Mutating a nanobody against a PIN domain protein

The starting design is a 114-residue nanobody that sets all three CDR loops against a PIN domain-containing protein from Candidatus Amesbacteria. All structures and outcomes here are computed rather than measured, with binding judged by how a model scores the interface.

Target: MNLVVDASVVLAVLLGEKENSKVVLTLAKAESLLSPMIIFYEVLNGLKYGVTRKRLIKEEAGEAWEKFRELGIEMIEQEGEAEAIFELACDRNISVYDAAYIVLAKKFKCQLLSLDKRLAELV

Starting design: QVQLVESGGGLVQVGGSLRLSCVVSGSISRIGKMGWYRQAPGKRREMVADISSYGETNYAGSVKGRFTISRDNAKKTSYLQMNNVKPEDTGVYYCRLLFLLEYWGQGTQVTVSS

Predicted structure:
């Protein structure tokens, strides 16, 4: 089963915020994890903010980054989807970053796993 | 639940060889970084070798050239081939998996005798 994952879910798992959740089980059972390329920067930014907000020290961020690398997320380039992403973002009044995840999930006909239930429902 | 089960431990003569196996079971479709750690009596647990999901390996200096880590992703298994063993290799060997969470096996005893 393929699954599109966003930074909210990934960061929650990497930082131990969903230790007993259905999210961890769902991720563990997925055969492939997919995301737009932007997830790379979103995860790095989330870890950076975790450090500056004193939720973790740099050593912990390094460990979280190692865990991220081991998730094996396939990061999909979406240059050919720009019009679809922009139109969805405008139509639903969401960011193009969020729209990228939805468009990807629709393209591959799979679930979007997100802590923002509104976004998952737009798939 | 995810469980790690080590096997292949036992008694081995100095200079001999032993192969350890670690099988990952439970509700998990993909396997992240796998590793082997050891703990001798009265000492802290130390890294022996690890191997990433994409095949990169690292070894402790004390085992480099004698031990080889490998993995079989289809069997969700890692292997530690221990060649030319020495008395200082004696200890409990633990399998480690880093994926979503950190998981540890219960350990397997390796005893090197003269």
């Amino acid at each position: 089963m393929n699954l599109v994952v966003d930074a909210s879910v990934v960061l929650a798992v990497l930082l131990g915020e969903k230790e007993n959740s259905k999210v961890v089980l769902t991720l563990a059972k997925a055969e492939s994890l997919l995301s737009p390329m932007i997830i790379f920067y979103e995860v790095l930014n989330g870890l950076k903010y975790g450090v500056t907000r004193k939720r973790l020290i740099k050593e912990e961020a390094g460990e979280a980054w190692e865990k991220f690398r081991e998730l094996g997320i396939e990061m999909i380039e979406q240059e050919g989807e720009a019009e679809a992403i922009f139109e969805l973002a405008c139509d639903r009044n969401i960011s193009v970053y969020d729209a990228a995840y939805i468009v990807l999930a629709k393209k591959f006909k799979c679930q979007l796993l997100s802590l923002d239930k509104r976004l998952a429902e737009l798939v | 639940q995810v469980q790690l089960v080590e096997s292949g431990g036992g008694l081995v003569q100095v200079g001999g060889s032993l192969r350890l196996s670690c099988v990952v079971s439970g509700s998990i479709s993909r396997i992240g970084k796998m590793g082997w750690y050891r703990q001798a009596p009265g000492k802290r647990r130390e890294m022996v070798a690890d191997i990433s999901s994409y095949g990169e390996t690292n070894y402790a200096g004390s085992v480099k050239g004698r031990f080889t880590i490998s993995r079989d992703n289809a069997k969700k298994t890692s292997y530690l081939q221990m060649n030319n063993v020495k008395p200082e290799d004696t200890g409990v060997y633990y399998c480690r998996l880093l994926f979503l969470l950190e998981y540890w096996g219960q350990g397997t005893q390796v005893t090197v005798s003269s």

Numbering is sequential along each chain, with no antibody scheme applied. In CDR1, binder S29 and R30 hydrogen-bond to the target's backbone, and binder K33 forms a salt bridge with target E66. In CDR2, binder S53 and Y54 hydrogen-bond to target E70 and R69, respectively. In CDR3, binder L98 and F99 lie along the target helix bearing E66 to L71, while binder L100 meets a nonpolar patch of target V13, L27, A28 and L71. Mutations are always in the binder, and each design is built on the running best, initially this one.

The first design carries S27→E/R30→Y/G32→N in CDR1. Binder S27 grazes target A28 and K29, and binder G32 grazes target E70. Binder R30 rests on target E31 and L33 and hydrogen-bonds to the backbone of target L71. Predicted affinity is far lower, and the model finds no reliable placement for the nanobody. With the mutations made together, none can be singled out as the cause.

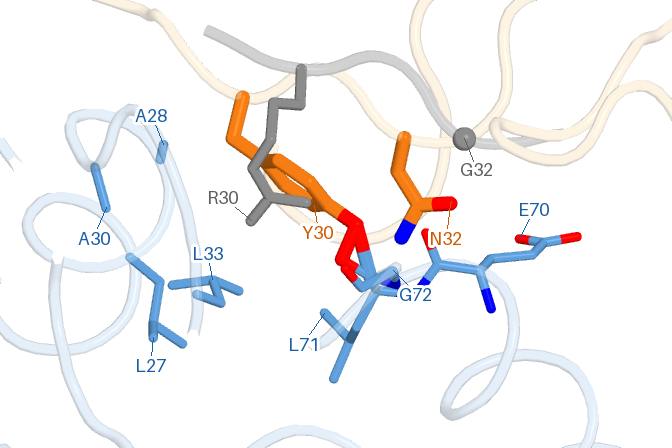
R30→Y and G32→N near target L33, E70 and L71, with old side chains in gray, new ones in orange and target residues in blue. These views use one predicted model apiece and draw its polar contacts as dashes; only those that persist from model to model count as bonds in the text.

S27→W replaces the serine that skims target A28 and K29. The mutation is computed to be unfavorable, and the binding pose becomes uncertain. An indole may be too bulky for this edge of the site, though the serine's faint contacts explain little.

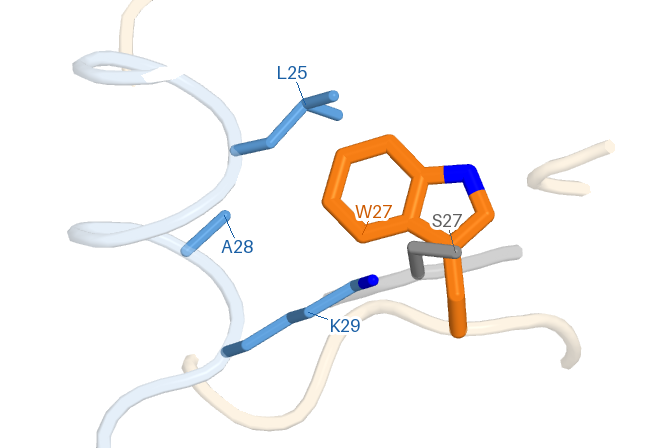
S27→W beside target L25, A28 and K29.

S29→H alters a CDR1 residue that lies against target K29 and hydrogen-bonds to the backbone of target A28 and K29. The modelled interaction gets weaker. No dependable pose emerges, so it is only an inference that, in this design, a ring disturbs the close approach of the two backbones.

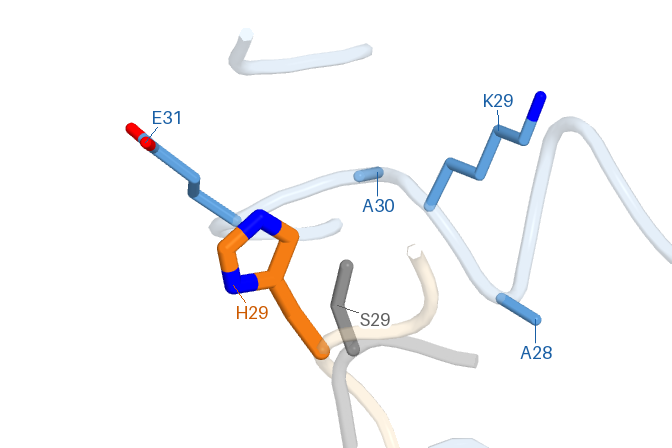
S29→H with target A28, K29, A30 and E31.

E56→S removes a negative charge from CDR2, at a position with no lasting target contact. Predicted affinity is about the same, and the mutation is not kept. The serine does not engage the target either. Elsewhere, binder I28 and R30 gain contact with target A28 while binder L98 loses target E66 and K67, shifts that may offset each other.

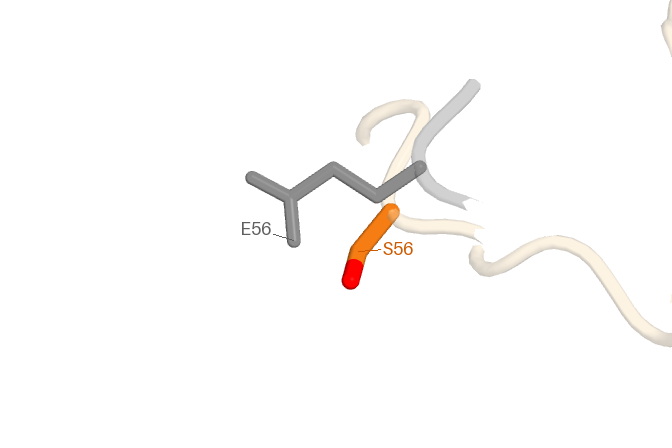
E56→S, with no target residue near enough to draw.

S52→T adds a methyl group to a CDR2 serine that lightly brushes target E70. This design is inferior by the score and cannot be placed with confidence. A branched side chain might crowd the loop as it sits here, but the contacts do not establish that.

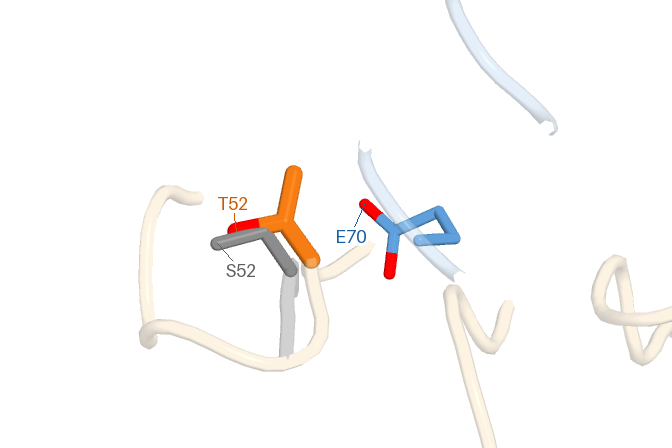
S52→T next to target E70.

F99→I exchanges the CDR3 ring lying on target E70 and L71 for a branched aliphatic chain. The modelled interaction is essentially unchanged, so the starting design remains the running best. The isoleucine only skims target V24, A28 and L71, and binder L100 loses target L27 and A28. New contacts from binder I28 and R30 to target A28 may compensate.

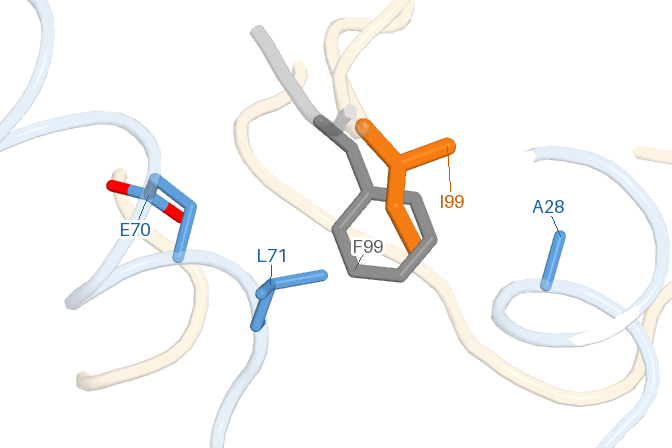
F99→I among target A28, E70 and L71.

R30→F replaces the arginine that rests on target E31 and L33 and bonds to the backbone of target L71. It is predicted to destabilize the complex greatly, leaving no trustworthy pose. A phenyl ring offers packing surface but cannot donate a hydrogen bond, which suggests that the arginine's polar tip matters.

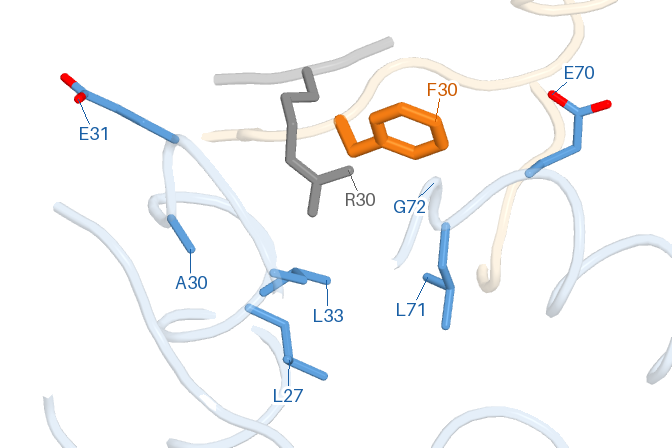
R30→F laid onto the earlier design's pose, near target E31, L33 and L71.

R30→G takes away that same side chain, with its reach to target E31, L33 and L71. Predicted affinity is much lower, and the placement is again unreliable. Glycine has no side chain to clash, so the likelier problem is the missing arginine, perhaps compounded by a floppier loop.

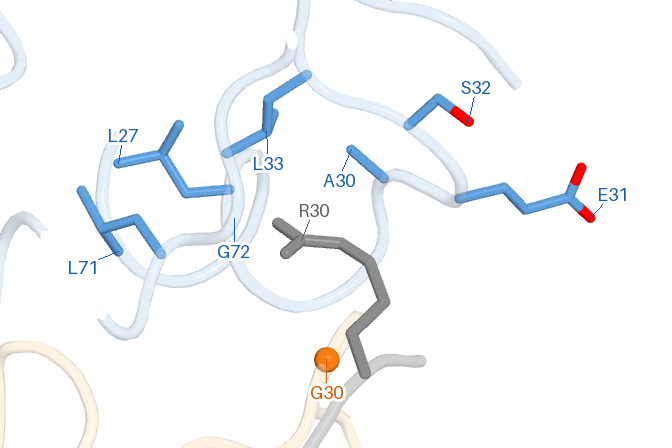
R30→G superimposed on the earlier design's pose, with target E31, S32, L33 and L71.

R30→S puts a small polar residue where the arginine spans target L33 and L71. This is computed to be strongly unfavorable, with no settled pose. Serine can donate a hydrogen bond, but it is probably too short to reach the arginine's backbone partner.

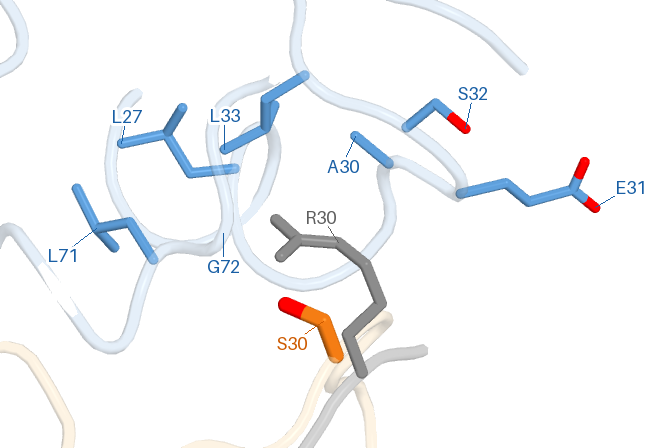
R30→S overlaid on the earlier design's pose, beside target A30, L33 and L71.

S29→L introduces a nonpolar chain at the serine bonded to the backbone of target A28 and K29. The modelled interaction weakens, and the new contacts cannot be read with confidence. Together with the histidine result, this suggests that the starting design's arrangement suits a small residue here.

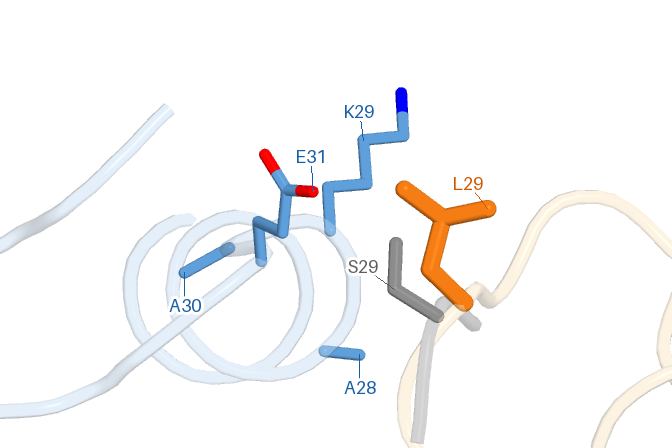
S29→L along target A28 to E31.

L98→D places an acid in CDR3, where the leucine leans on target E66 and K67. Predicted affinity is higher, and this becomes the running best. The aspartate has no persistent target contact. Binder I28 and R30 now touch target A28, the latter with a hydrogen bond between backbones. Meanwhile binder K33 loses its salt bridge to target E66 and its packing on target E70, and binder Y54 loses its hydrogen bond to target R69. These mixed changes do not clearly explain the gain, which may reflect a shift in how the nanobody sits.

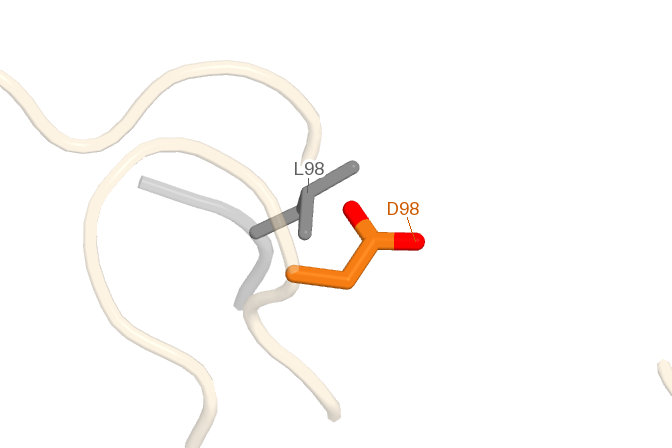
L98→D, with the old binder laid onto the new pose and no target residue close enough to draw.

F99→L replaces a ring that now contacts target K67, E70 and L71. The mutation is predicted to stabilize the complex and is carried forward. Leucine keeps the same partners. Binder S29 gains hydrogen bonds to the backbone of target A28 and A30, and the backbone of binder D98 bonds to target K67, while binder I28 and R30 release target A28. Leucine may fit this helix better than a rigid ring or isoleucine, which branches nearer the backbone.

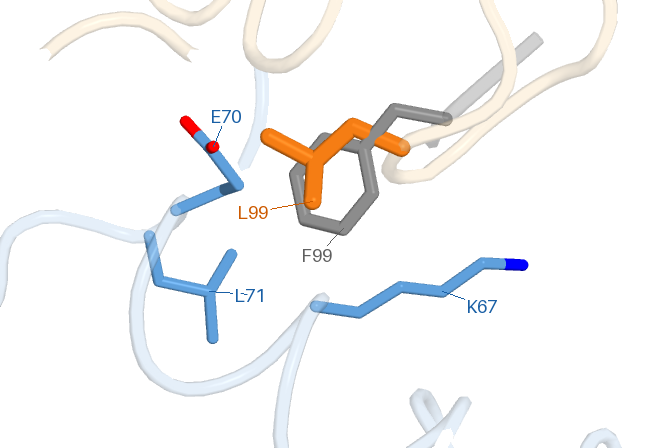
F99→L against target K67, E70 and L71.

Y54→W enlarges a CDR2 aromatic that, in the running best, both touches and hydrogen-bonds to target R69. The modelled interaction gets stronger, so the tryptophan stays. It lies across target R69 and E70, although binder S29 loses its hydrogen bonds to target A28. Covering the carbon portions of these charged side chains with a broad ring may be worth more than the tyrosine's hydrogen bond.

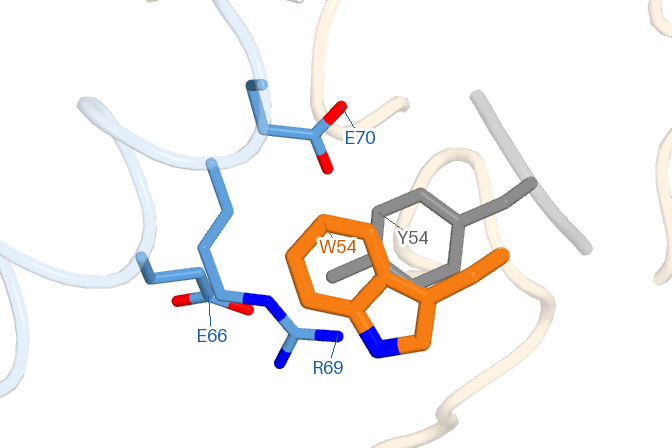
Y54→W beside target E66, R69 and E70.

S29→H/S52→T/D98→K changes all three loops. Beforehand, binder S29 bonds to the backbone of target A30, binder S52 grazes target E70, and the backbone of binder D98 bonds to target K67. The design is superior by the score and becomes the running best. The histidine lies along target K29, A30 and E31, the threonine meets target E66, and the lysine just reaches target E19. Binder L101 also gains contact with target L25. No single mutation can take the credit. S29→H and S52→T were each unfavorable in the starting design, so their effects may depend on the surrounding sequence.

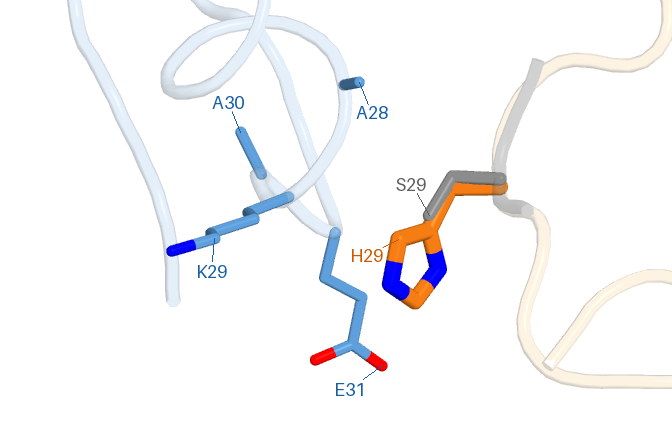
S29→H alongside target A28, K29, A30 and E31.

E56→S is tried on this background, where binder E56 sits near the like charge of target E66. The mutation is computed to be roughly neutral and is not retained. The serine makes no stable contact, and binder K98 gains a salt bridge to target E19. Both the lost repulsion and the new ion pair look helpful, so the contacts do not account for the flat result.

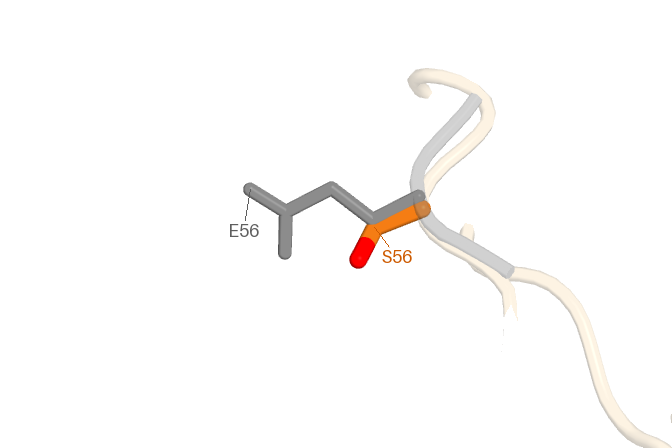
E56→S, with no target residue within drawing distance.

H29→S/W54→R/K98→D alters the histidine on target K29 to E31, the tryptophan on target E66, R69 and E70, and the lysine near target E19. Predicted affinity is lower, and the running best stands. The serine bonds to the backbone of target K29 and A30, and the aspartate's backbone bonds to target K67. The arginine forms a salt bridge with target E70 but lies against positively charged target R69. Binder T52 moves from target E66 to E70, and binder L101 loses target L25. Repulsion and lost packing are both plausible causes, but they cannot be separated.

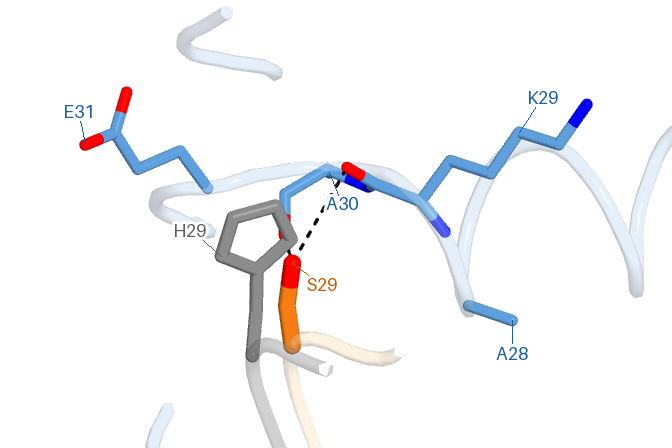
H29→S near target A28, K29, A30 and E31.

L99→F restores the ring where leucine touches target K67, E70 and L71. The modelled interaction gets far weaker. Phenylalanine keeps those partners, and binder I28, H29 and R30 even gain contacts with target A28, so lost contacts are not the explanation. The result agrees with the earlier preference for leucine, probably a matter of shape.

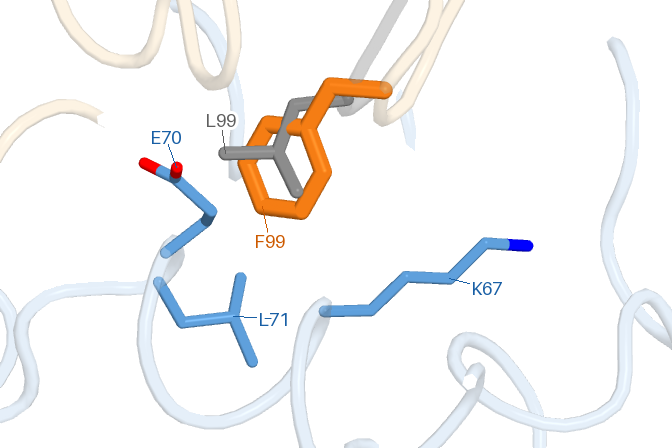
L99→F with target K67, E70 and L71.

R30→Y replaces an arginine that now bonds to the backbone of target L27 and A30 and rests on target L33 and L71. This design is far inferior by the score, with no credible pose. Even with its hydroxyl, tyrosine apparently cannot reproduce arginine's flexible reach, charge and hydrogen bonding.

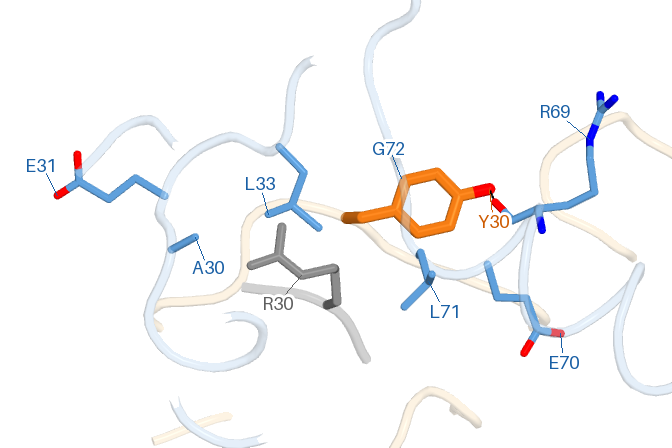
R30→Y near target A30, E31, L33 and L71.

H29→R lengthens the residue lying along target K29, A30 and E31. Predicted affinity hardly moves, and the histidine is kept. The arginine touches only target E31, where attraction between opposite charges might make up for the narrower contact.

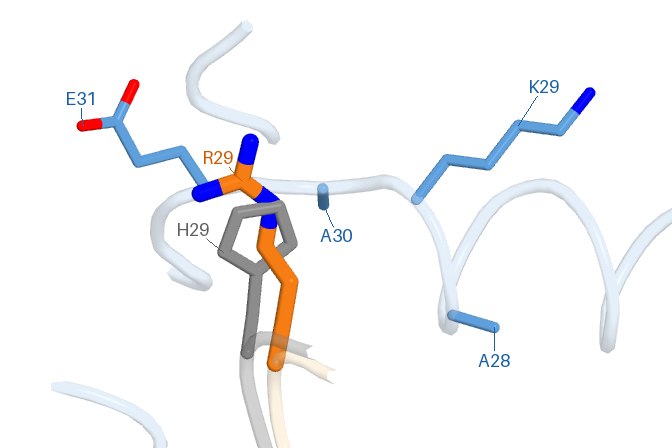
H29→R beside target A28 to E31.

The best design overall carries S29→H/S52→T/Y54→W/L98→K/F99→L. Its interface is confidently modelled, and its predicted affinity is far higher than that of the starting design.

Final design: QVQLVESGGGLVQVGGSLRLSCVVSGSIHRIGKMGWYRQAPGKRREMVADITSWGETNYAGSVKGRFTISRDNAKKTSYLQMNNVKPEDTGVYYCRLKLLLEYWGQGTQVTVSS

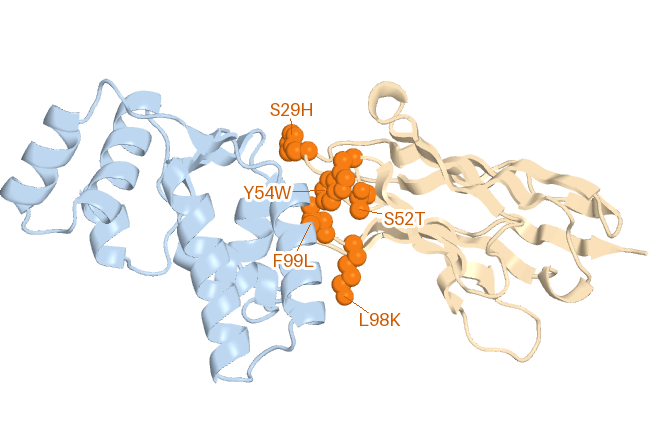
The whole final complex, with the target in pale blue, the binder in pale orange and side chains that differ from the start as orange spheres.

The predictions favor, above all, arginine at binder position 30, where it bonds to the target's backbone and lies on target L33 and L71. They favor leucine at binder position 99 against target K67, E70 and L71, and tryptophan at binder position 54 across target E66, R69 and E70. Binder K33 and S53 supply polar partners for target E66 and E70, while binder L100 and L101 cover nonpolar target L25, L27, A28 and L71. Those binder residues were never varied, so their importance is inferred from contacts alone.

Other binder positions appear more forgiving. Position 29 prefers serine in the starting design but accepts histidine or arginine in the final one, and threonine at 52 is supported only in combination. Position 98 need not be hydrophobic, and 56 takes glutamate or serine about equally. The predictions argue against tryptophan at 27, a return to phenylalanine at 99, and small or aromatic replacements for the arginine at 30.